# A nanobody on yeast SLX4: how one interface responded to change

Our target was SLX4 from *Saccharomyces cerevisiae*, a scaffold protein for DNA-repair nucleases, and our binder was a nanobody. Structures and outcomes alike were computed, and nobody measured binding: "better" and "worse" below mean predicted interface quality.

Target sequence: MGSSHHHHHHSQSAASSIASPEKFCEIMMSQSMKELRQSLKTVGLKPMRTKVEIIQSLQTASQILSTANPDNKGEHGGVANFSKIEIFDHLTELIEAFPDFLERIYTFEPIPLNELIEKLFSAEPFVSQIDEMTIREWADVQGICLRNDKK

Starting nanobody: EVQLLESGGGLVQPGGSLRLSCAASGRTISNFNMGWFRQAPGKGREFVATILWSDGSTYYGDSVKGRFTISRDNSKNTAYLQMNSLRAEDTAVYYCAARETTYRGGELLLSKAYWGQGTQVTVSS

Modelled complex:
């Protein structure tokens, strides 16, 4: 004589890791190329050719900016948890490592853009993925006078 | 907090002169480097002149050297730009800027620049 038993089975929730790196990548992969390109433009990073490259650039920037600015939290829905403002703050932190450059800035000396980019890159190779217009905008906000290389 | 207010702009004929003033309020600017910049329509912001607080040294952009003179009067909390031998290409909005040398723990920091709202200079016959 068999007897039947109640068996309560609750499925495990897969949504417990809302802000995990794996969840971030999953969310970004679900977006269109148009949305991903707009994300790059919005935060001030260079355009990329593939989804994977875009996501890698956004992930790398997010990790660098989180480490450099612990108080930083541009997390809206876990997608691109930083903004152009955090990139500006990071560029400022980078250039502060170079007192000779700060003295030129303090005197309002015009600085060749390529020289500025090379200096920033020497401290943080990821600078190569920041759009040139973003660096120009940052310099303008900081009152850094730029000049063209023609001189 | 520093507020900068430019004045003295206007219309002037080529070869004429103007004196711009940059009055500061909120804080004393005696330990600030002061600068003048300009922006013509369709162009980026151009360096015009700077005066250092530390020794009063002055520096000028190549296009204005010999014609413009930056000065300051700390008792009036004011910087000046004397513009002589004006040319049509000097037409722009002129901005005053101020920057304090800032240290934390003995290391220089990039302080923010304070900017005025600008004053229009138009050189036209």

Residues were numbered sequentially along each chain.

## The starting pose

The nanobody sat on a helical patch of SLX4 and the loops beside it. Its CDR3 did most of the work. Leu110 reached the target's Thr92, Glu96, Leu102, Ile105 and Gln142, while Leu108 covered Leu102 and Tyr106. Arg99 lay against Ile105, Tyr106 and Phe108, and its side chain hydrogen-bonded to the backbone of Gln142.

CDR1 and CDR2 added side-chain hydrogen bonds to the target's backbone, from Asn33 to Tyr106 and from Thr50 to Thr107. Framework residues Phe37, Phe47 and Trp115 lined the edge near Phe108, Pro110, Gly143 and Cys145.

## CDR3 across the helices

The first mutant carried Leu109 to Thr, in CDR3. It outperformed the starting design in silico and became the running best. Both side chains packed on the target's Glu96, and the residue's backbone kept its hydrogen bond to Tyr106. Elsewhere, Leu108 lost contact with Leu102. The contacts don't account for the gain, though a smaller, more polar side chain may simply suit a spot beside a charged glutamate.

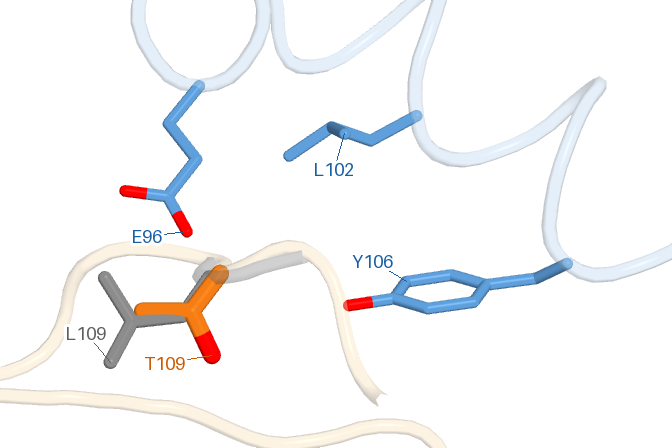
Close-up of Leu109 to Thr, with the old side chain in gray, the new one in orange and the target's Glu96, Leu102 and Tyr106 in blue. Dashes in these pictures mark polar contacts in a single prediction; only those that persist from model to model count as bonds in the text.

Next came Ser111 to Gly, two positions along the same loop. This mutant tied with the running best, which stayed as it was. Serine had made only slight contact with the target's Tyr106 and Gln142, and glycine did the same. With so little contact from the side chain, there was probably little to lose.

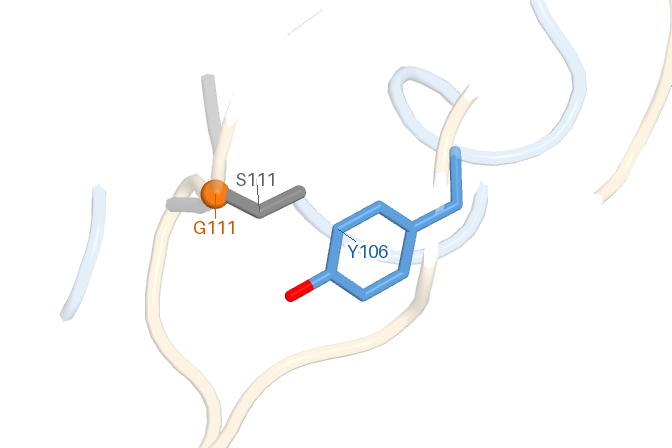
Close-up of Ser111 to Gly beside the target's Tyr106.

The third mutant changed Thr101 to Tyr, also in CDR3. It was predicted to bind more tightly than the running best and took its place. Threonine had packed on the target's Tyr106; tyrosine did too, and added packing and a hydrogen bond to Glu103. Nearby, Thr102 and the backbone of Ser111 gained hydrogen bonds to Tyr106, and Leu108 exchanged Pro99 for Leu102. A larger aromatic side chain that can also hydrogen-bond plausibly made better use of this surface.

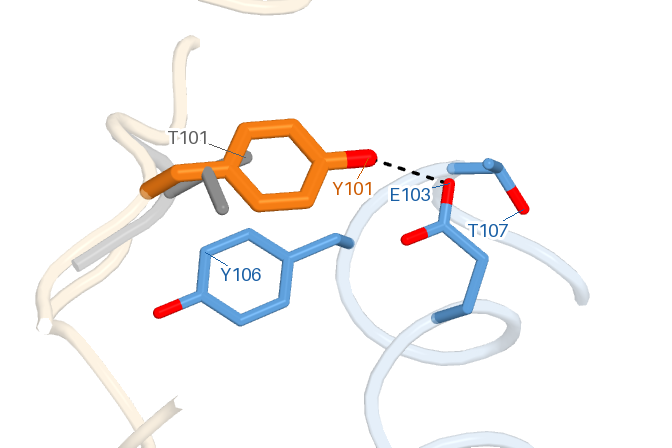
Close-up of Thr101 to Tyr, with the target's Glu103, Tyr106 and Thr107.

Then Leu108 was mutated to Glu. The mutant underperformed in silico, so the running best was kept. Leucine had packed on the target's Leu102 and Tyr106. Glutamate held on to Tyr106 but lost Leu102, and it lay close to Glu103, which carries the same charge. Hydrogen bonds from Thr102 and Ser111 to Tyr106 disappeared as well. Charge repulsion is a likely contributor.

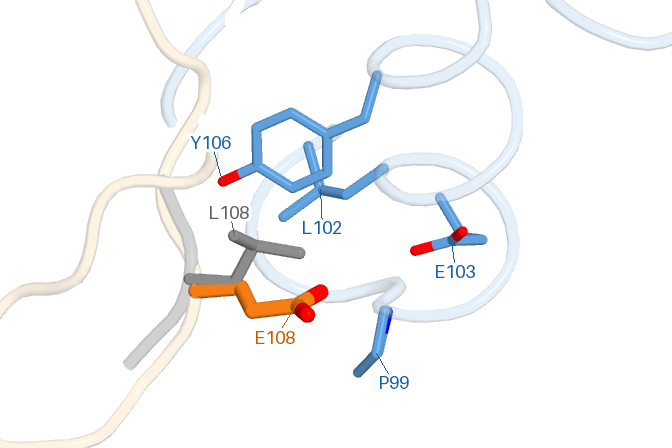
Close-up of Leu108 to Glu, with the target's Pro99, Leu102, Glu103 and Tyr106.

## Around Phe108 and Thr107

At the start of CDR3, Ala97 was mutated to Arg. This mutant fell far behind the running best, which did not change. On paper the contacts looked richer: alanine had packed only on the target's Phe108, whereas arginine packed on Phe108 and Gly143 and hydrogen-bonded to Gly143's backbone. Those contacts don't explain the drop; the cost of fitting a long, charged side chain there might.

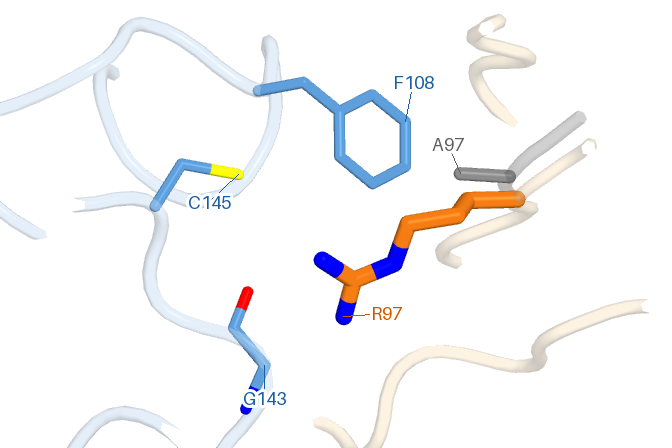
Close-up of Ala97 to Arg, with the target's Phe108, Gly143 and Cys145.

In CDR2, the mutation was Leu52 to Phe. It was predicted to bind more weakly, and the running best stood. Leucine and phenylalanine both packed on the target's Thr107, and neighbouring Thr50 even gained packing there. Again the contacts offer no clear reason, though the extra bulk may have fitted poorly.

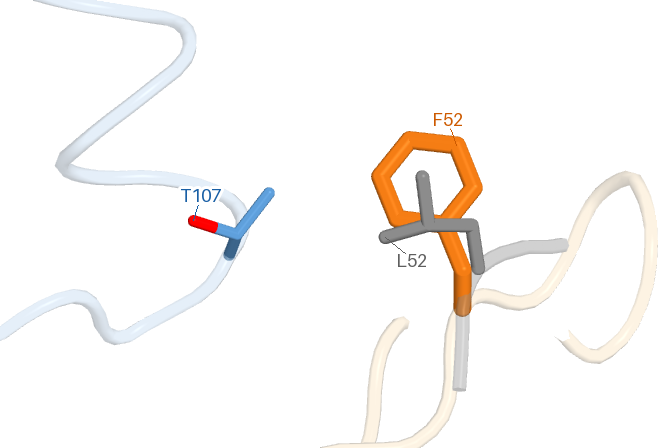
Close-up of Leu52 to Phe beside the target's Thr107.

## CDR1 and CDR3 changed together

One mutant combined Asn31 to Thr in CDR1 with Ala97 to Gly, Leu108 to Met and Ser111 to Gly in CDR3. Together they outperformed the running best in silico and were carried forward.

Position 31 had no steady target contact before or after. Gly97 only grazed Phe108, where alanine had packed. Met108 kept leucine's contacts with Leu102 and Tyr106. Gly111 retained the backbone hydrogen bond to Tyr106 but gave up serine's side-chain hydrogen bond and packing. Trp115, unchanged itself, gained contact with Phe108. Less bulk near Phe108 may have helped, but no single mutation can be given the credit.

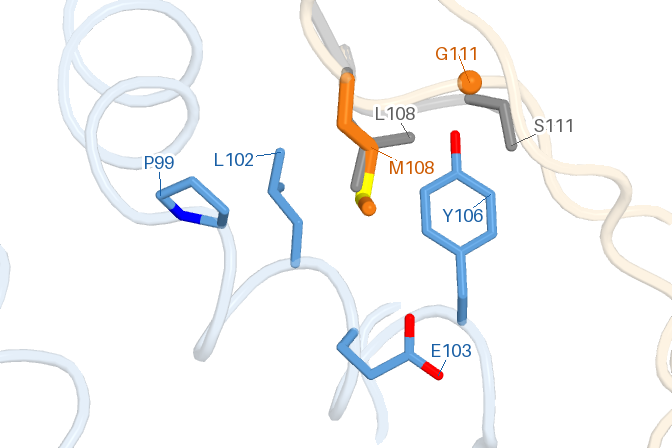
Close-up of Leu108 to Met and Ser111 to Gly, with the target's Pro99, Leu102, Glu103 and Tyr106.

Leu110 to Lys followed, at the centre of CDR3's contact surface. The mutant did far worse than the running best, which remained in place. Leucine had packed on the target's Thr92, Glu96, Leu102, Ile105 and Gln142, with a backbone hydrogen bond to Glu96. For lysine, the prediction gave no pose reliable enough to read contacts from. A charged side chain was probably a poor substitute for a greasy one in so enclosed a place.

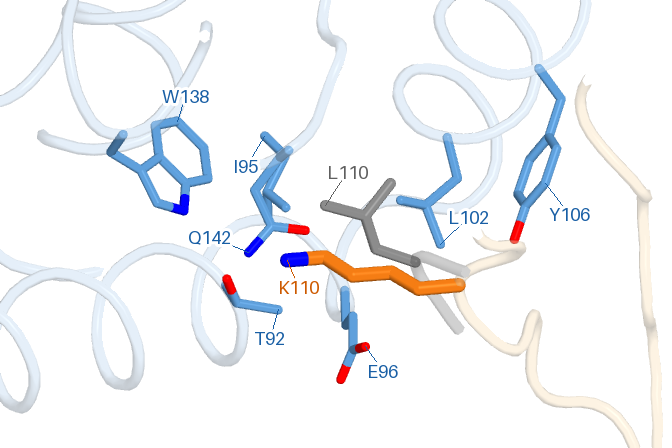
Close-up of Leu110 to Lys, with the mutant laid onto the earlier design's pose and the target's Thr92, Ile95, Glu96, Leu102, Tyr106, Trp138 and Gln142 shown.

Another combination joined Gly35 to Glu in CDR1 with Glu100 to His, Tyr101 to Arg and Ala113 to Leu in CDR3. It was predicted to bind far more weakly, and the running best was retained. Tyr101 had supplied packing on Glu103 and Tyr106 plus the hydrogen bond to Glu103. The other three had made only light contact: Gly35 with Phe108, Glu100 with Tyr106, and Ala113 with Gln142 and Gly143. The new pose was too uncertain to interpret. Losing Tyr101 may have hurt, but the mutations were never separated.

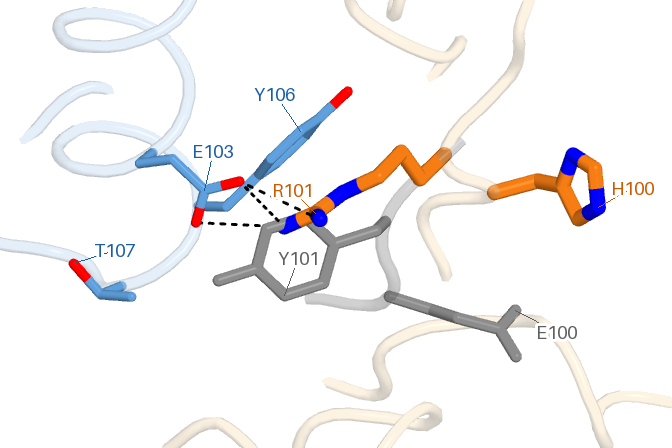
Close-up of Tyr101 to Arg and Glu100 to His, with the target's Glu103, Tyr106 and Thr107.

## CDR2 beside Thr107

Here Thr50 was mutated to Leu. In silico the mutant underperformed by a wide margin, leaving the running best untouched. Threonine's side chain had hydrogen-bonded to the backbone of the target's Thr107. Leucine packed on Thr107 and Phe108 instead, but could not make that bond. The added greasy contact apparently did not repay the loss.

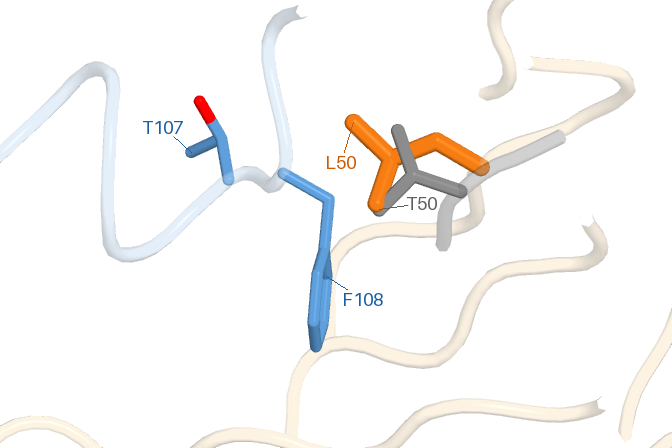
Close-up of Thr50 to Leu, with the target's Thr107 and Phe108.

## CDR3 revisited

Position 108 came up again, now as Met108 to Asp. This mutant was predicted to be far weaker, and the running best held. Methionine had packed on Leu102 and Tyr106; aspartate gave no trustworthy pose. A negative charge near the target's Glu103 is a reasonable suspect, in line with the glutamate tried earlier.

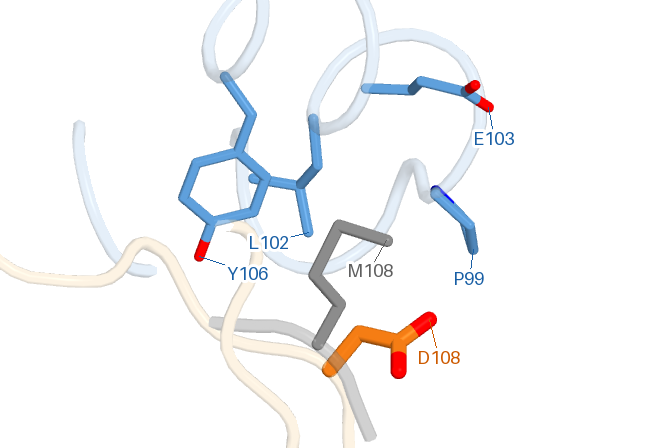
Close-up of Met108 to Asp, with the target's Pro99, Leu102, Glu103 and Tyr106.

The next mutant combined Met34 to Val in CDR1 with Arg99 to Thr, Glu100 to Thr and Met108 to Leu in CDR3. It fell far short of the running best, which was kept. Arg99 had packed on Ile105, Tyr106 and Phe108 and hydrogen-bonded to the backbones of Gln142 and Gly143. Met108 had covered Leu102 and Tyr106, while Met34 and Glu100 had only brushed Phe108 and Tyr106, respectively. No dependable new pose emerged. Threonine is too short to replace arginine's reach, which may be part of the story, but the combination hides each mutation's share.

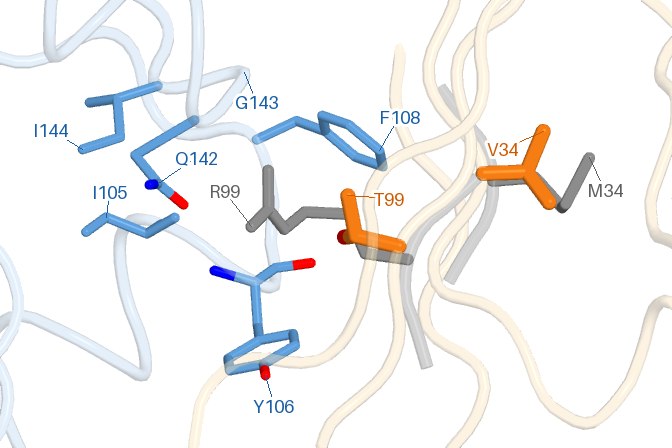
Close-up of Arg99 to Thr and Met34 to Val, with the mutant laid onto the earlier design's pose and the target's Ile105, Tyr106, Phe108, Gln142, Gly143 and Ile144 shown.

Leu110 was then mutated to Arg. The predicted loss was again large, and the running best stayed. The broad packing and the backbone hydrogen bond to Glu96 described for Leu110 could not be traced in the mutant, whose pose was unreliable. As with lysine, a positive charge seems ill suited to this mostly greasy contact, even with Glu96 nearby.

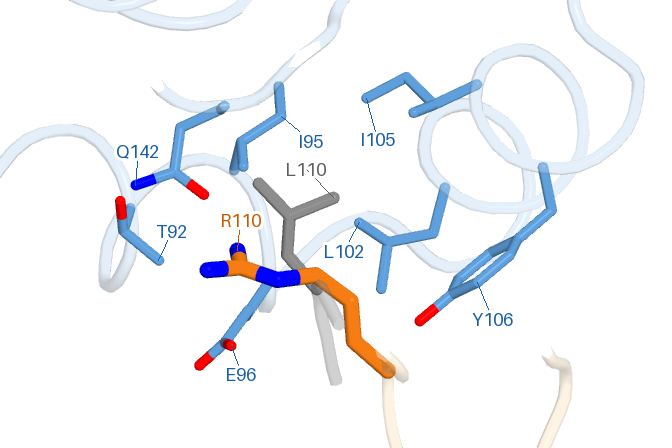
Close-up of Leu110 to Arg, with the mutant laid onto the earlier design's pose and the target's Thr92, Ile95, Glu96, Leu102, Ile105, Tyr106 and Gln142 shown.

Near the end of CDR3, Ala113 was mutated to Thr. The mutant underperformed in silico, and the running best went on unchanged. Alanine had lightly touched Gln142 and Gly143. Threonine packed on Phe108 and Gly143 and hydrogen-bonded to Gln142's backbone, yet Arg99 lost its hydrogen bond to Gly143 and Trp115 lost Phe108. The larger side chain may have disturbed its neighbours.

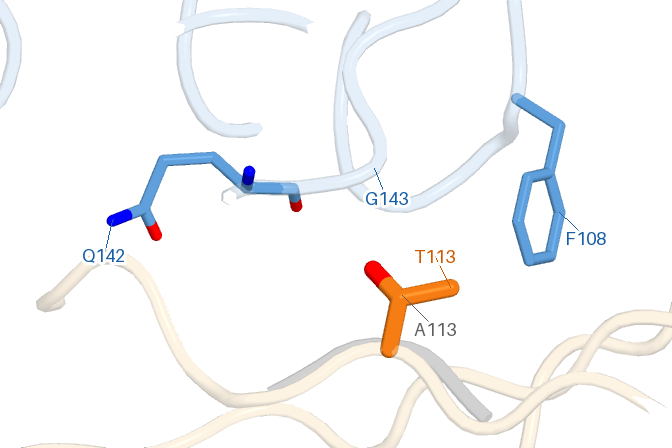
Close-up of Ala113 to Thr, with the target's Phe108, Gln142 and Gly143.

A further combination held Thr102 to Val, Met108 to Leu, Thr109 to Leu and Gly111 to Pro, all in CDR3. It was predicted to bind far more weakly and did not replace the running best. Leu108 and Leu109 reproduced the contacts of the residues they replaced. Val102 met Tyr106 through its backbone rather than a side-chain hydrogen bond, and Pro111 lost the backbone hydrogen bond to Tyr106. Leu110 lost Thr92, Glu96 and Gln142, while Lys112 gained Val141. Proline's rigidity may have disturbed the loop, though the mutations were not tested apart.

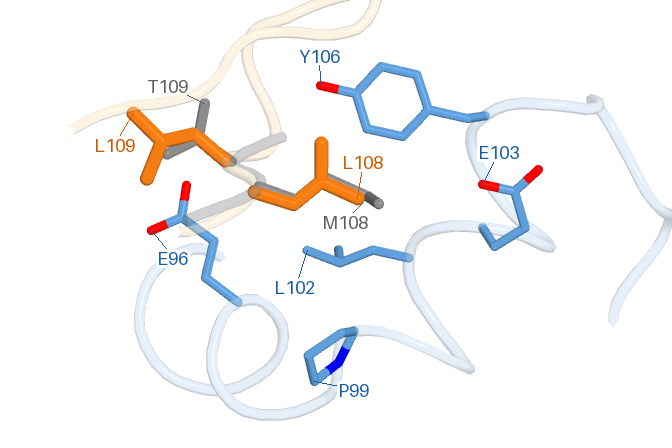
Close-up of Met108 to Leu and Thr109 to Leu, with the target's Glu96, Pro99, Leu102, Glu103 and Tyr106.

## The best design

The overall best was therefore the mutant that combined Thr31, Gly97, Met108 and Gly111 on top of the earlier Thr109 and Tyr101. It was predicted to be far better than the starting design, with a confidently modelled interface.

Final sequence: EVQLLESGGGLVQPGGSLRLSCAASGRTISTFNMGWFRQAPGKGREFVATILWSDGSTYYGDSVKGRFTISRDNSKNTAYLQMNSLRAEDTAVYYCGAREYTYRGGEMTLGKAYWGQGTQVTVSS

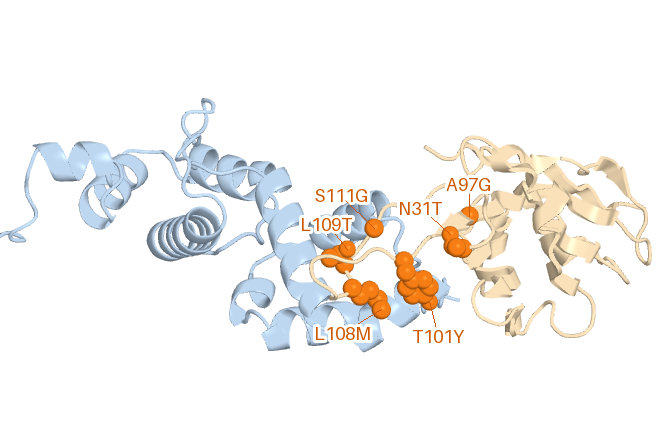
The whole final complex, with the target in pale blue, the binder in pale orange and the side chains that differ from the start as orange spheres.

## What this target wants from a binder

The predictions favor a CDR3 that lays greasy side chains over the SLX4 helices. Position 110 is the clearest case: keep leucine, and avoid lysine or arginine. Position 108 wants an uncharged, greasy residue such as leucine or methionine; aspartate and glutamate both did badly near the target's Glu103.

Around that core, tyrosine at 101 was favored over threonine, and threonine at 109 over leucine. Glycine at 111 looked acceptable, while proline there appeared only in a failed combination. Arg99 and Thr102 make contacts worth preserving, but their importance was never isolated.

Near Phe108 and Thr107, more contact did not mean a better prediction. Threonine at 50, with its hydrogen bond to the target's backbone, was strongly favored over leucine. Leucine at 52 was preferred to phenylalanine, and alanine at 113 to threonine. Position 97 seems to want a small residue: arginine was costly, while glycine was accepted as part of a successful combination. Before adding bulk or charge here, ask which existing contacts it might disturb.